# Tuning a helical minibinder against a Nonomuraea profilin

The target was a profilin from Nonomuraea, or possibly one domain of that protein.

Target sequence: MDVLQHCVDYDVIGSGKFSSAAVIGLDGELLAASEGYAPSPQERHAIVDGFEDLSRVEAAGLKLCGQKFFFISFTGRSLYLKRGPDGAIVVKIKRSIIVAQYVAPIQAPEAGPILESIADELISAGY

The binding site lay mainly on two helices, one near each end of the target's chain, and on neighboring loops. It mixed hydrophobic side chains with charged ones and exposed backbone. An 81-residue minibinder met it with two helices of its own.

Starting binder: SFEELQSATMNYLLDEQKEVQKKYNAVSKELQAAKKAEDKDEEKIKALQKELQKYEKEVKAIRKARFKLLKADLEYQEKNQ

Predicted complex (target, then binder):
């Protein structure tokens, strides 16, 4: 059963609010990804490390598929980042990290609650 | 078999979610157009917002059903593996 791939394709991408999404393991493994979206091993490890040491993300942001996103805020489990008019949200849950990108005119107040709700459901299912 | 029933139910729920999300997106577009109109129809805007809330609730309910099914499937496989 490909739980995480269904979540990426039907819940995140299927919402119509995100252009790209992936789920990575806490060890940096790529567990699921939308078509054509594959953050590099280095990018995935920087995400994992960012939850252990937020200061690097605050100072330098994150690179996702070669594109640099700048830090905006952190909620204790979720990183909100921007690259011009486009954005990314990175949510750490129990056993994995969800990465999702959105493009203008979608903005964080619309995109964020959707991804946070998906994260809550995954946690309830033991992910 | 249990596995065949679980797979068919999952596919049904995924298809249902996709259809509800299409309806949500159509209403969302209509709402944005109504909000941009020079002569706003406040009753139409309220009705569209209520319709969006309905579809949002339906998507959440379907998602919850999908995750319950996945949890039951995992428990079955652990018991029979």
């Amino acid at each position: 059963m490909d739980v995480l791939q269904h979540c990426v394709d039907y819940d995140v991408i299927g919402s119509g609010k995100f252009s790209s999404a992936a789920v990575i393991g806490l060890d940096g493994e790529l567990l699921a990804a939308s078509e054509g979206y594959a953050p590099s091993p280095q990018e995935r490890h920087a995400i994992v490390d960012g939850f252990e040491d937020l200061s690097r993300v605050e100072a330098a942001g994150l690179k996702l598929c070669g594109q640099k996103f700048f830090f905006i805020s952190f909620t204790g489990r979720s990183l909100y980042l921007k690259r011009g008019p486009d954005g990314a949200i990175v949510v750490k849950i129990k056993r994995s990290i969800i990465v999702a990108q959105y493009v203008a005119p979608i903005q964080a107040p619309e995109a964020g609650p959707i991804l946070e709700s998906i994260a809550d459901e995954l946690i309830s299912a033991g992910y | 078999s249990f596995e065949e029933l679980q797979s068919a139910t999952m596919n049904y729920l995924l298809d249902e979610q996709k259809e509800v999300q299409k309806k949500y997106n159509a209403v969302s577009k209509e709402l944005q157009a109504a909000k941009k109109a020079e002569d706003k129809d406040e009753e139409k805007i309220k009705a569209l917002q209520k319709e969006l809330q309905k579809y949002e609730k339906e998507v959440k309910a379907i998602r919850k059903a999908r995750f319950k099914l996945l949890k039951a499937d995992l428990e079955y496989q652990e018991k029979n593996q």

All structures and binding effects here were computed, not observed in experiments. In each trial, a script made one mutation in the best binder so far, which I call the reference.

## The edge around the target's Gly14 and Lys17

Trial 1 was Y24R: a better binder, by prediction. On the binder's first helix, Tyr24 had only grazed the target's Lys17. Arg24 put a positive charge near that lysine, which would ordinarily be unfavorable, so this contact did not explain the gain. Y24R was carried forward.

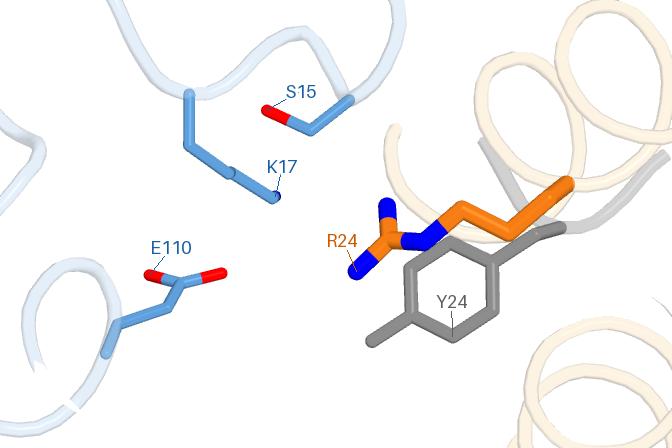
Y24R near the target's Ser15, Lys17 and Glu110, with the old side chain in gray, the new one in orange and target residues in blue. Each close-up shows one of several predicted models, with close polar atoms joined by dashes; the description keeps to bonds found in a majority of the models.

Against the target, the Q21N variant of trial 2 was predicted to outperform the reference. Like the glutamine before it, Asn21 hydrogen-bonded to the backbone of the target's Tyr10 and rested against Gly14. Elsewhere, the binder's Asn25 gained a hydrogen bond to the Gly14 backbone, and its Phe67 reached the target's Cys7. The shorter amide may have let the helices settle closer. Q21N joined the reference.

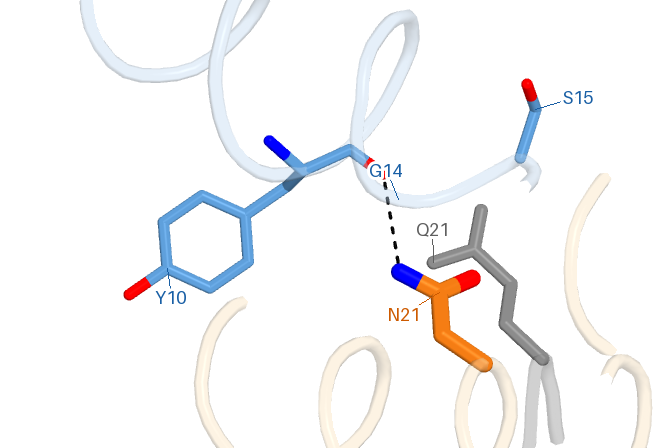
Q21N beside the target's Tyr10, Gly14 and Ser15.

## Between the target's helices and along Tyr10

My read on trial 3, F67Y: probably no real difference in predicted affinity. On the binder's second helix, Phe67 had lain against the target's Cys7, Glu121, Leu122 and Ala125. Tyrosine added a hydrogen bond to Asp11 but gave up Cys7, while the binder's Lys18 lost contact with the target's Tyr10. These changes may have canceled out, and Phe67 stayed.

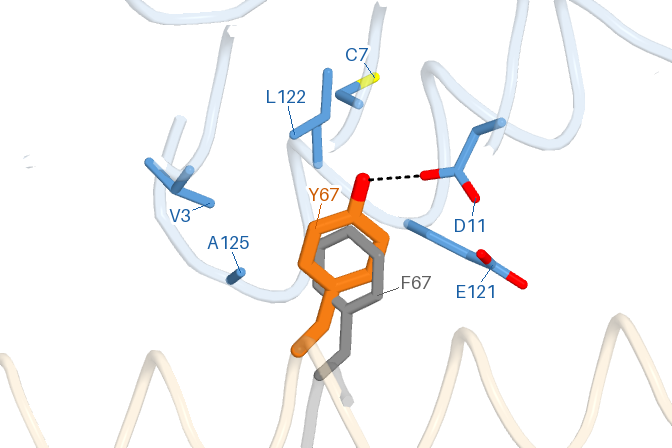
F67Y among the target's Val3, Cys7, Asp11, Glu121, Leu122 and Ala125.

Introducing L14V in trial 4 brought a steep decline in predicted binding. Valine touched the target's His6 and Tyr10, as leucine had. However, the binder's Gln17, a helical turn away, lost its hydrogen bonds to the target's Asp11 and Tyr10 backbone. The shorter side chain may have changed how the first helix sat, and new contacts from the second helix did not compensate.

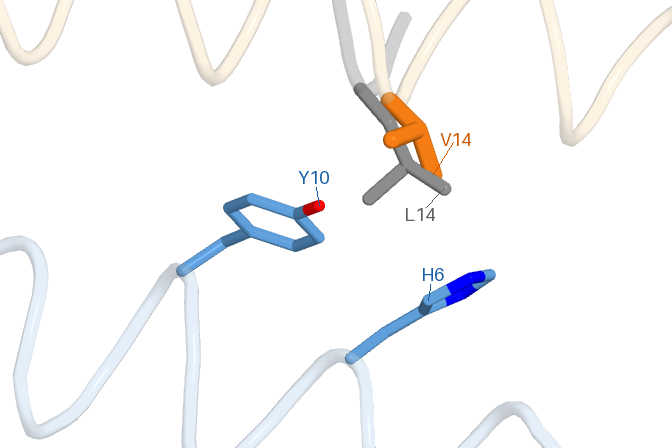
L14V against the target's His6 and Tyr10.

## Charges near the target's Lys17 and Asp11

For modelled binding, S28K in trial 5 was very harmful. The binder's Ser28 had hydrogen-bonded to the target's Lys17. Lysine formed a salt bridge with the target's Glu110, but replaced that hydrogen bond with a like-charge encounter. With the binder's Arg24 already close to Lys17, another positive charge may have been too much.

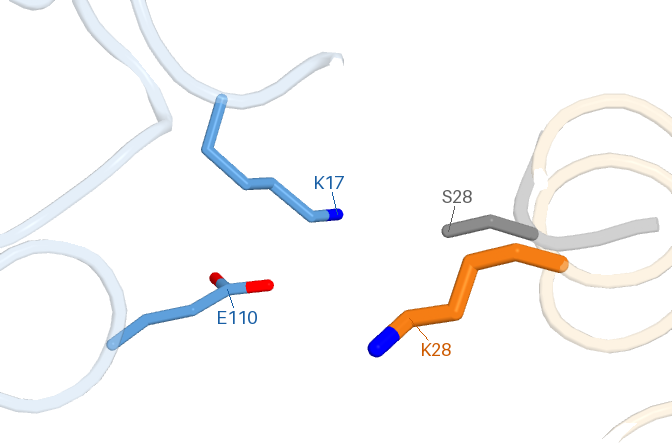
S28K near the target's Lys17 and Glu110.

Trial 6, R66K, left the binder likely much looser than the reference, according to the prediction. Both side chains reached from the second helix to form a salt bridge with the target's Asp11, though the binder's Phe67 lost Cys7 in the variant. Arginine's flat guanidinium group can engage both oxygens of a carboxylate, a geometry that lysine perhaps could not replace.

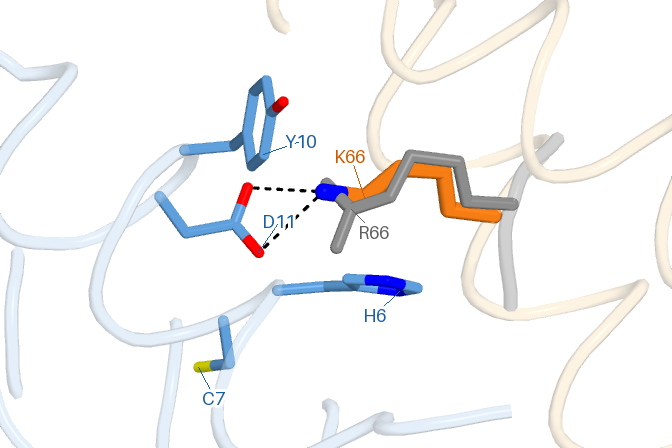
R66K with the target's His6, Cys7, Tyr10 and Asp11.

## The binder's first helix, from His6 to Gly14 of the target

Trial 7 was L14I: a worse binder, as computed. Isoleucine kept the contacts with the target's His6 and Tyr10, yet the binder's Gln17 again lost both hydrogen bonds. Isoleucine is the same size as leucine but branches nearer the backbone, suggesting that shape mattered here as well as bulk.

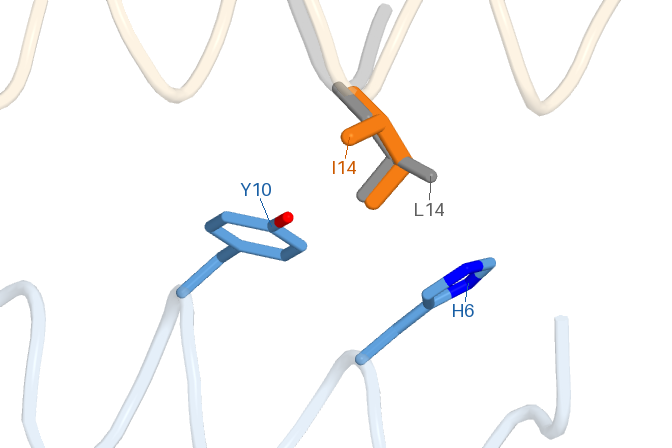
L14I against the target's His6 and Tyr10.

The N25Q variant of trial 8 was predicted to perform worse than the reference. The binder's Asn25 had hydrogen-bonded to the backbone of the target's Gly14, whereas glutamine only brushed that residue. The binder's Arg24 picked up a bond to that backbone and moved away from Lys17, without rescuing the result. One extra methylene probably left the amide poorly placed.

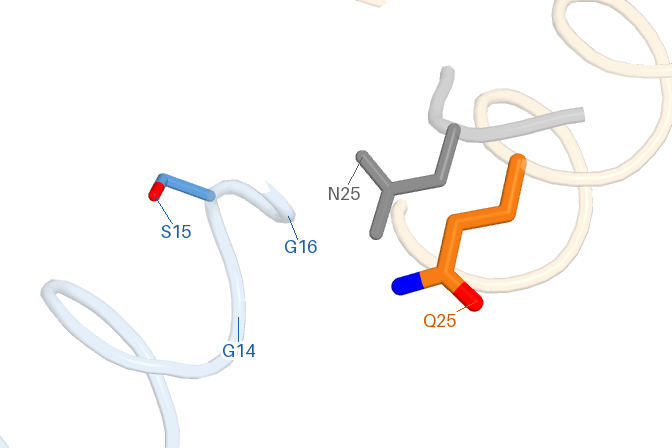
N25Q beside the target's Gly14, Ser15 and Gly16.

For trial 9, L14S, my reading of the prediction was a probable loss of affinity. Serine still touched the target's His6 and Tyr10 and even hydrogen-bonded to the histidine, but the binder's Gln17 lost its bond to the Tyr10 backbone. Valine, isoleucine and serine all shared that loss, so leucine seemed to hold the helix where Gln17 could reach.

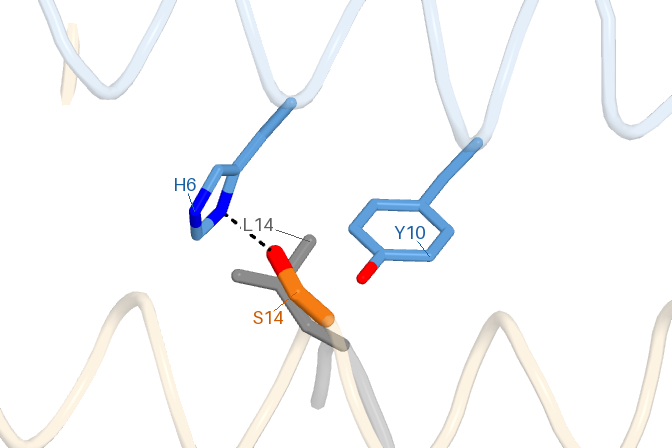
L14S against the target's His6 and Tyr10.

With Q17K in trial 10 came a sharp drop in predicted binding. The binder's Gln17 had hydrogen-bonded to both the target's Asp11 and its Tyr10 backbone. Lysine might seem a natural partner for an aspartate, but the variant could not be placed reliably on the target, so its contacts were unknown. The amide's length and bonding geometry may have been what this spot required.

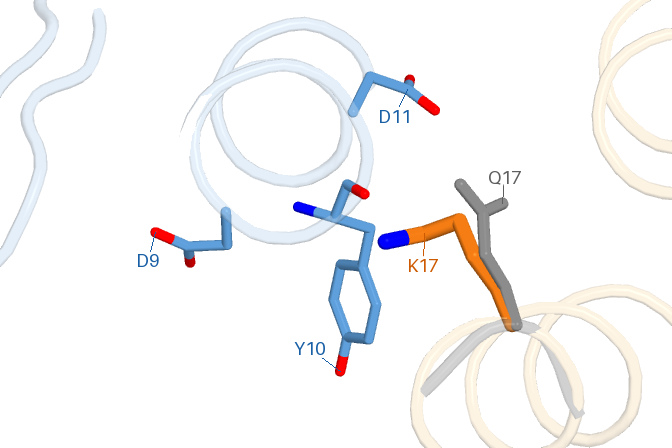
Q17K laid onto the earlier design's pose, near the target's Asp9, Tyr10 and Asp11.

## The target's chain ends

In trial 11, L70N was inconsequential for predicted binding. The binder's Leu70 had leaned on the target's Val3. Asparagine kept that contact and added a hydrogen bond to Tyr127, while the binder's Lys18 lost Tyr10 and its Phe67 traded Cys7 for Val3. The position apparently tolerated a polar residue, but leucine was retained.

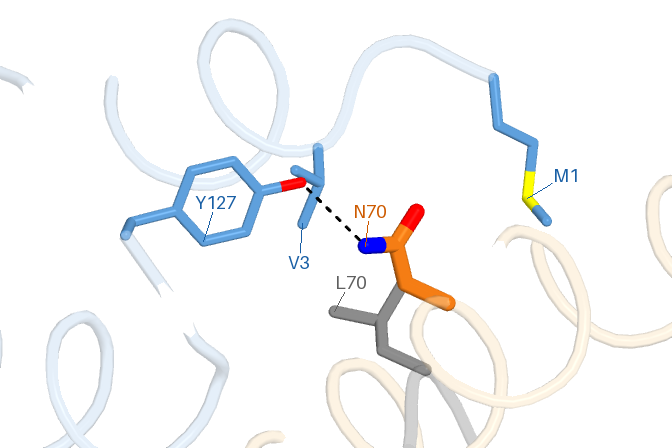
L70N near the target's Met1, Val3 and Tyr127.

Trial 12, Q6A, gave a binder modelled as likely tighter than the reference. Glutamine and alanine alike made only glancing contact with the target's Met1. The new contacts were on the other helix, where the binder's Lys71 met the target's Ser124 and Ala125. Alanine favors helices and may have steadied the fold, though any link to those contacts was indirect. Q6A was carried forward.

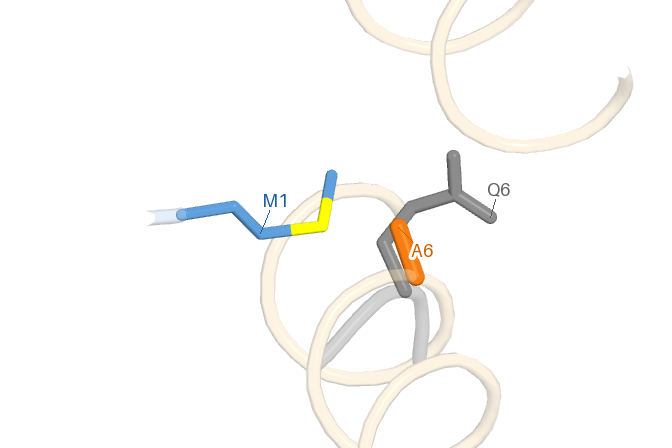
Q6A beside the target's Met1.

## The two flanks of the site

Trial 13 was S28E: no change in predicted binding. In the updated reference, the binder's Ser28 only skimmed the target's Lys17. Glutamate formed a salt bridge with it but also approached the target's Glu110. As with lysine here, a charge met both an attractive and a repulsive neighbor, which may be why neither sign helped. Serine stayed.

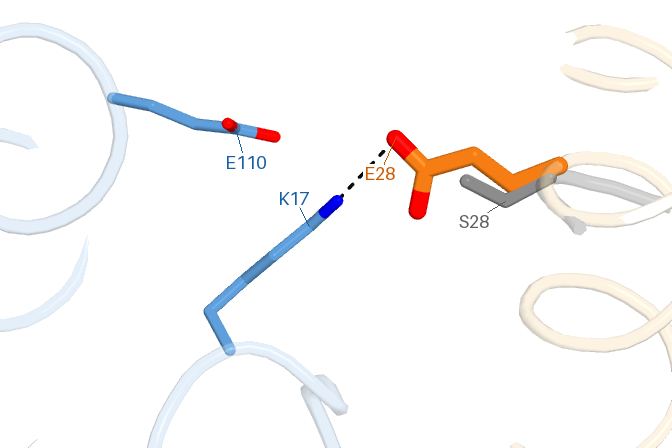
S28E near the target's Lys17 and Glu110.

Against the target, the F67K variant of trial 14 performed on par with the reference in the modelling. Lysine gave up the ring's packing against the target's Cys7, Glu121, Leu122 and Ala125 and hydrogen-bonded to Ser124. The binder's Arg63 gained a salt bridge with Glu121, while its Lys71 lost its packing. Polar contacts seemingly made up for the ring, but Phe67 was kept.

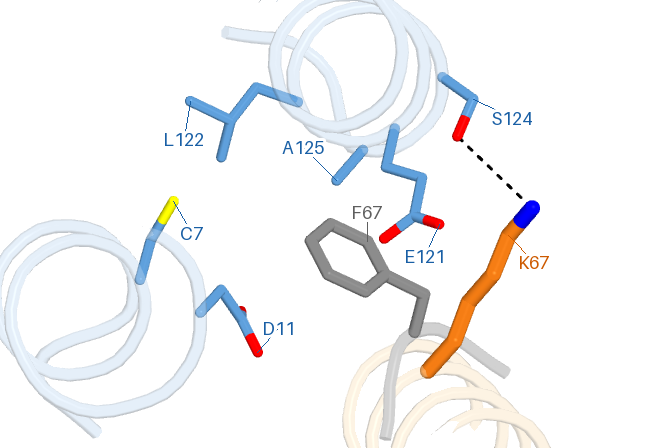
F67K among the target's Cys7, Asp11, Glu121, Leu122, Ser124 and Ala125.

## Around the target's Tyr10

My read on trial 15, L14V in the reference that now carried Ala6: probably a large loss in predicted affinity. Valine again touched the target's His6 and Tyr10, and the binder's Gln17 again lost both hydrogen bonds. The preference for leucine held in both backgrounds.

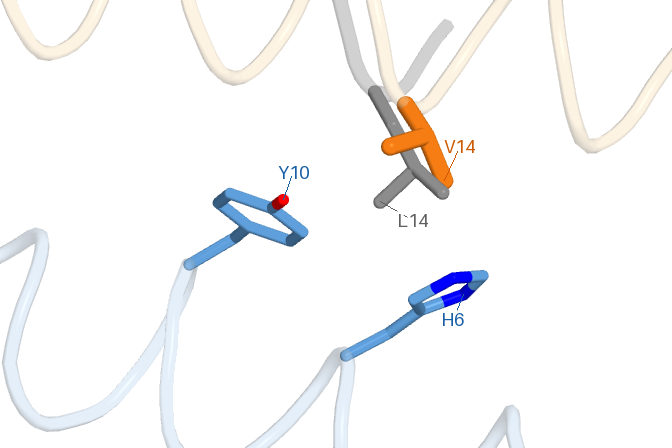
L14V beside the target's His6 and Tyr10.

Introducing Q17K into that same reference in trial 16 produced a major decline in predicted binding. Once more, no trustworthy bound arrangement emerged when lysine replaced the glutamine that had bonded to the target's Tyr10 backbone and Asp11.

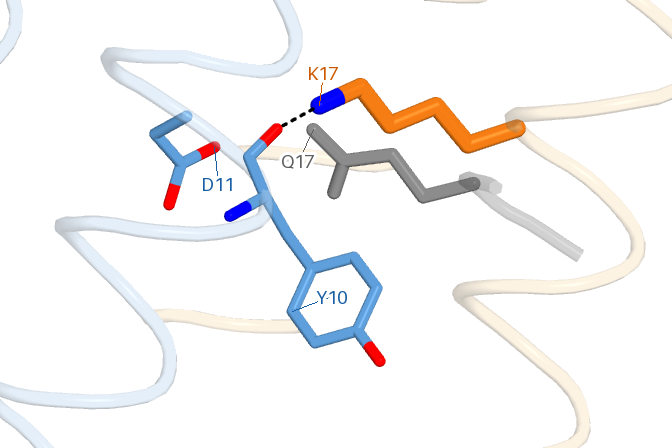
Q17K near the target's Tyr10 and Asp11.

## What this profilin wants from a binder

The best design combined Y24R, Q21N and Q6A. It was predicted to bind far better than the starting design, with a confidently modelled interface.

Final binder: SFEELASATMNYLLDEQKEVNKKRNAVSKELQAAKKAEDKDEEKIKALQKELQKYEKEVKAIRKARFKLLKADLEYQEKNQ

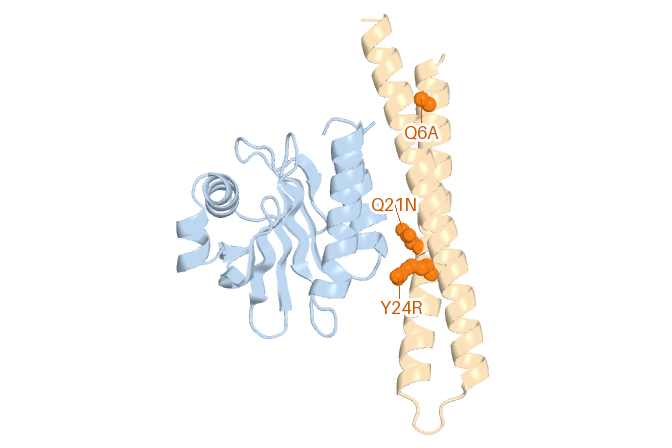
The final complex, with the target in pale blue, the binder in pale orange and side chains that differ from the start as orange spheres.

The predictions favored a precise fit around the target's Tyr10 and Asp11. On the binder, that meant leucine at 14 against His6 and Tyr10, glutamine at 17 bonding to Asp11 and the Tyr10 backbone, and arginine at 66 pairing with Asp11. The binder's Arg63 also paired with Asp11 but was never varied.

Along the target's exposed backbone, the predictions preferred short amides at binder positions 21 and 25. They also favored alanine at 6 and arginine at 24, which in the final model hydrogen-bonded to the backbone of the target's Ser15. Binder positions 67 and 70 accepted polar replacements without gaining from them.

The changes they disfavored were β-branched or small residues at 14, a longer amide at 25, and lysine at 17, 28 or 66. A new hydrogen bond or salt bridge was not enough on its own to improve predicted binding, so the contacts it displaced deserved equal attention.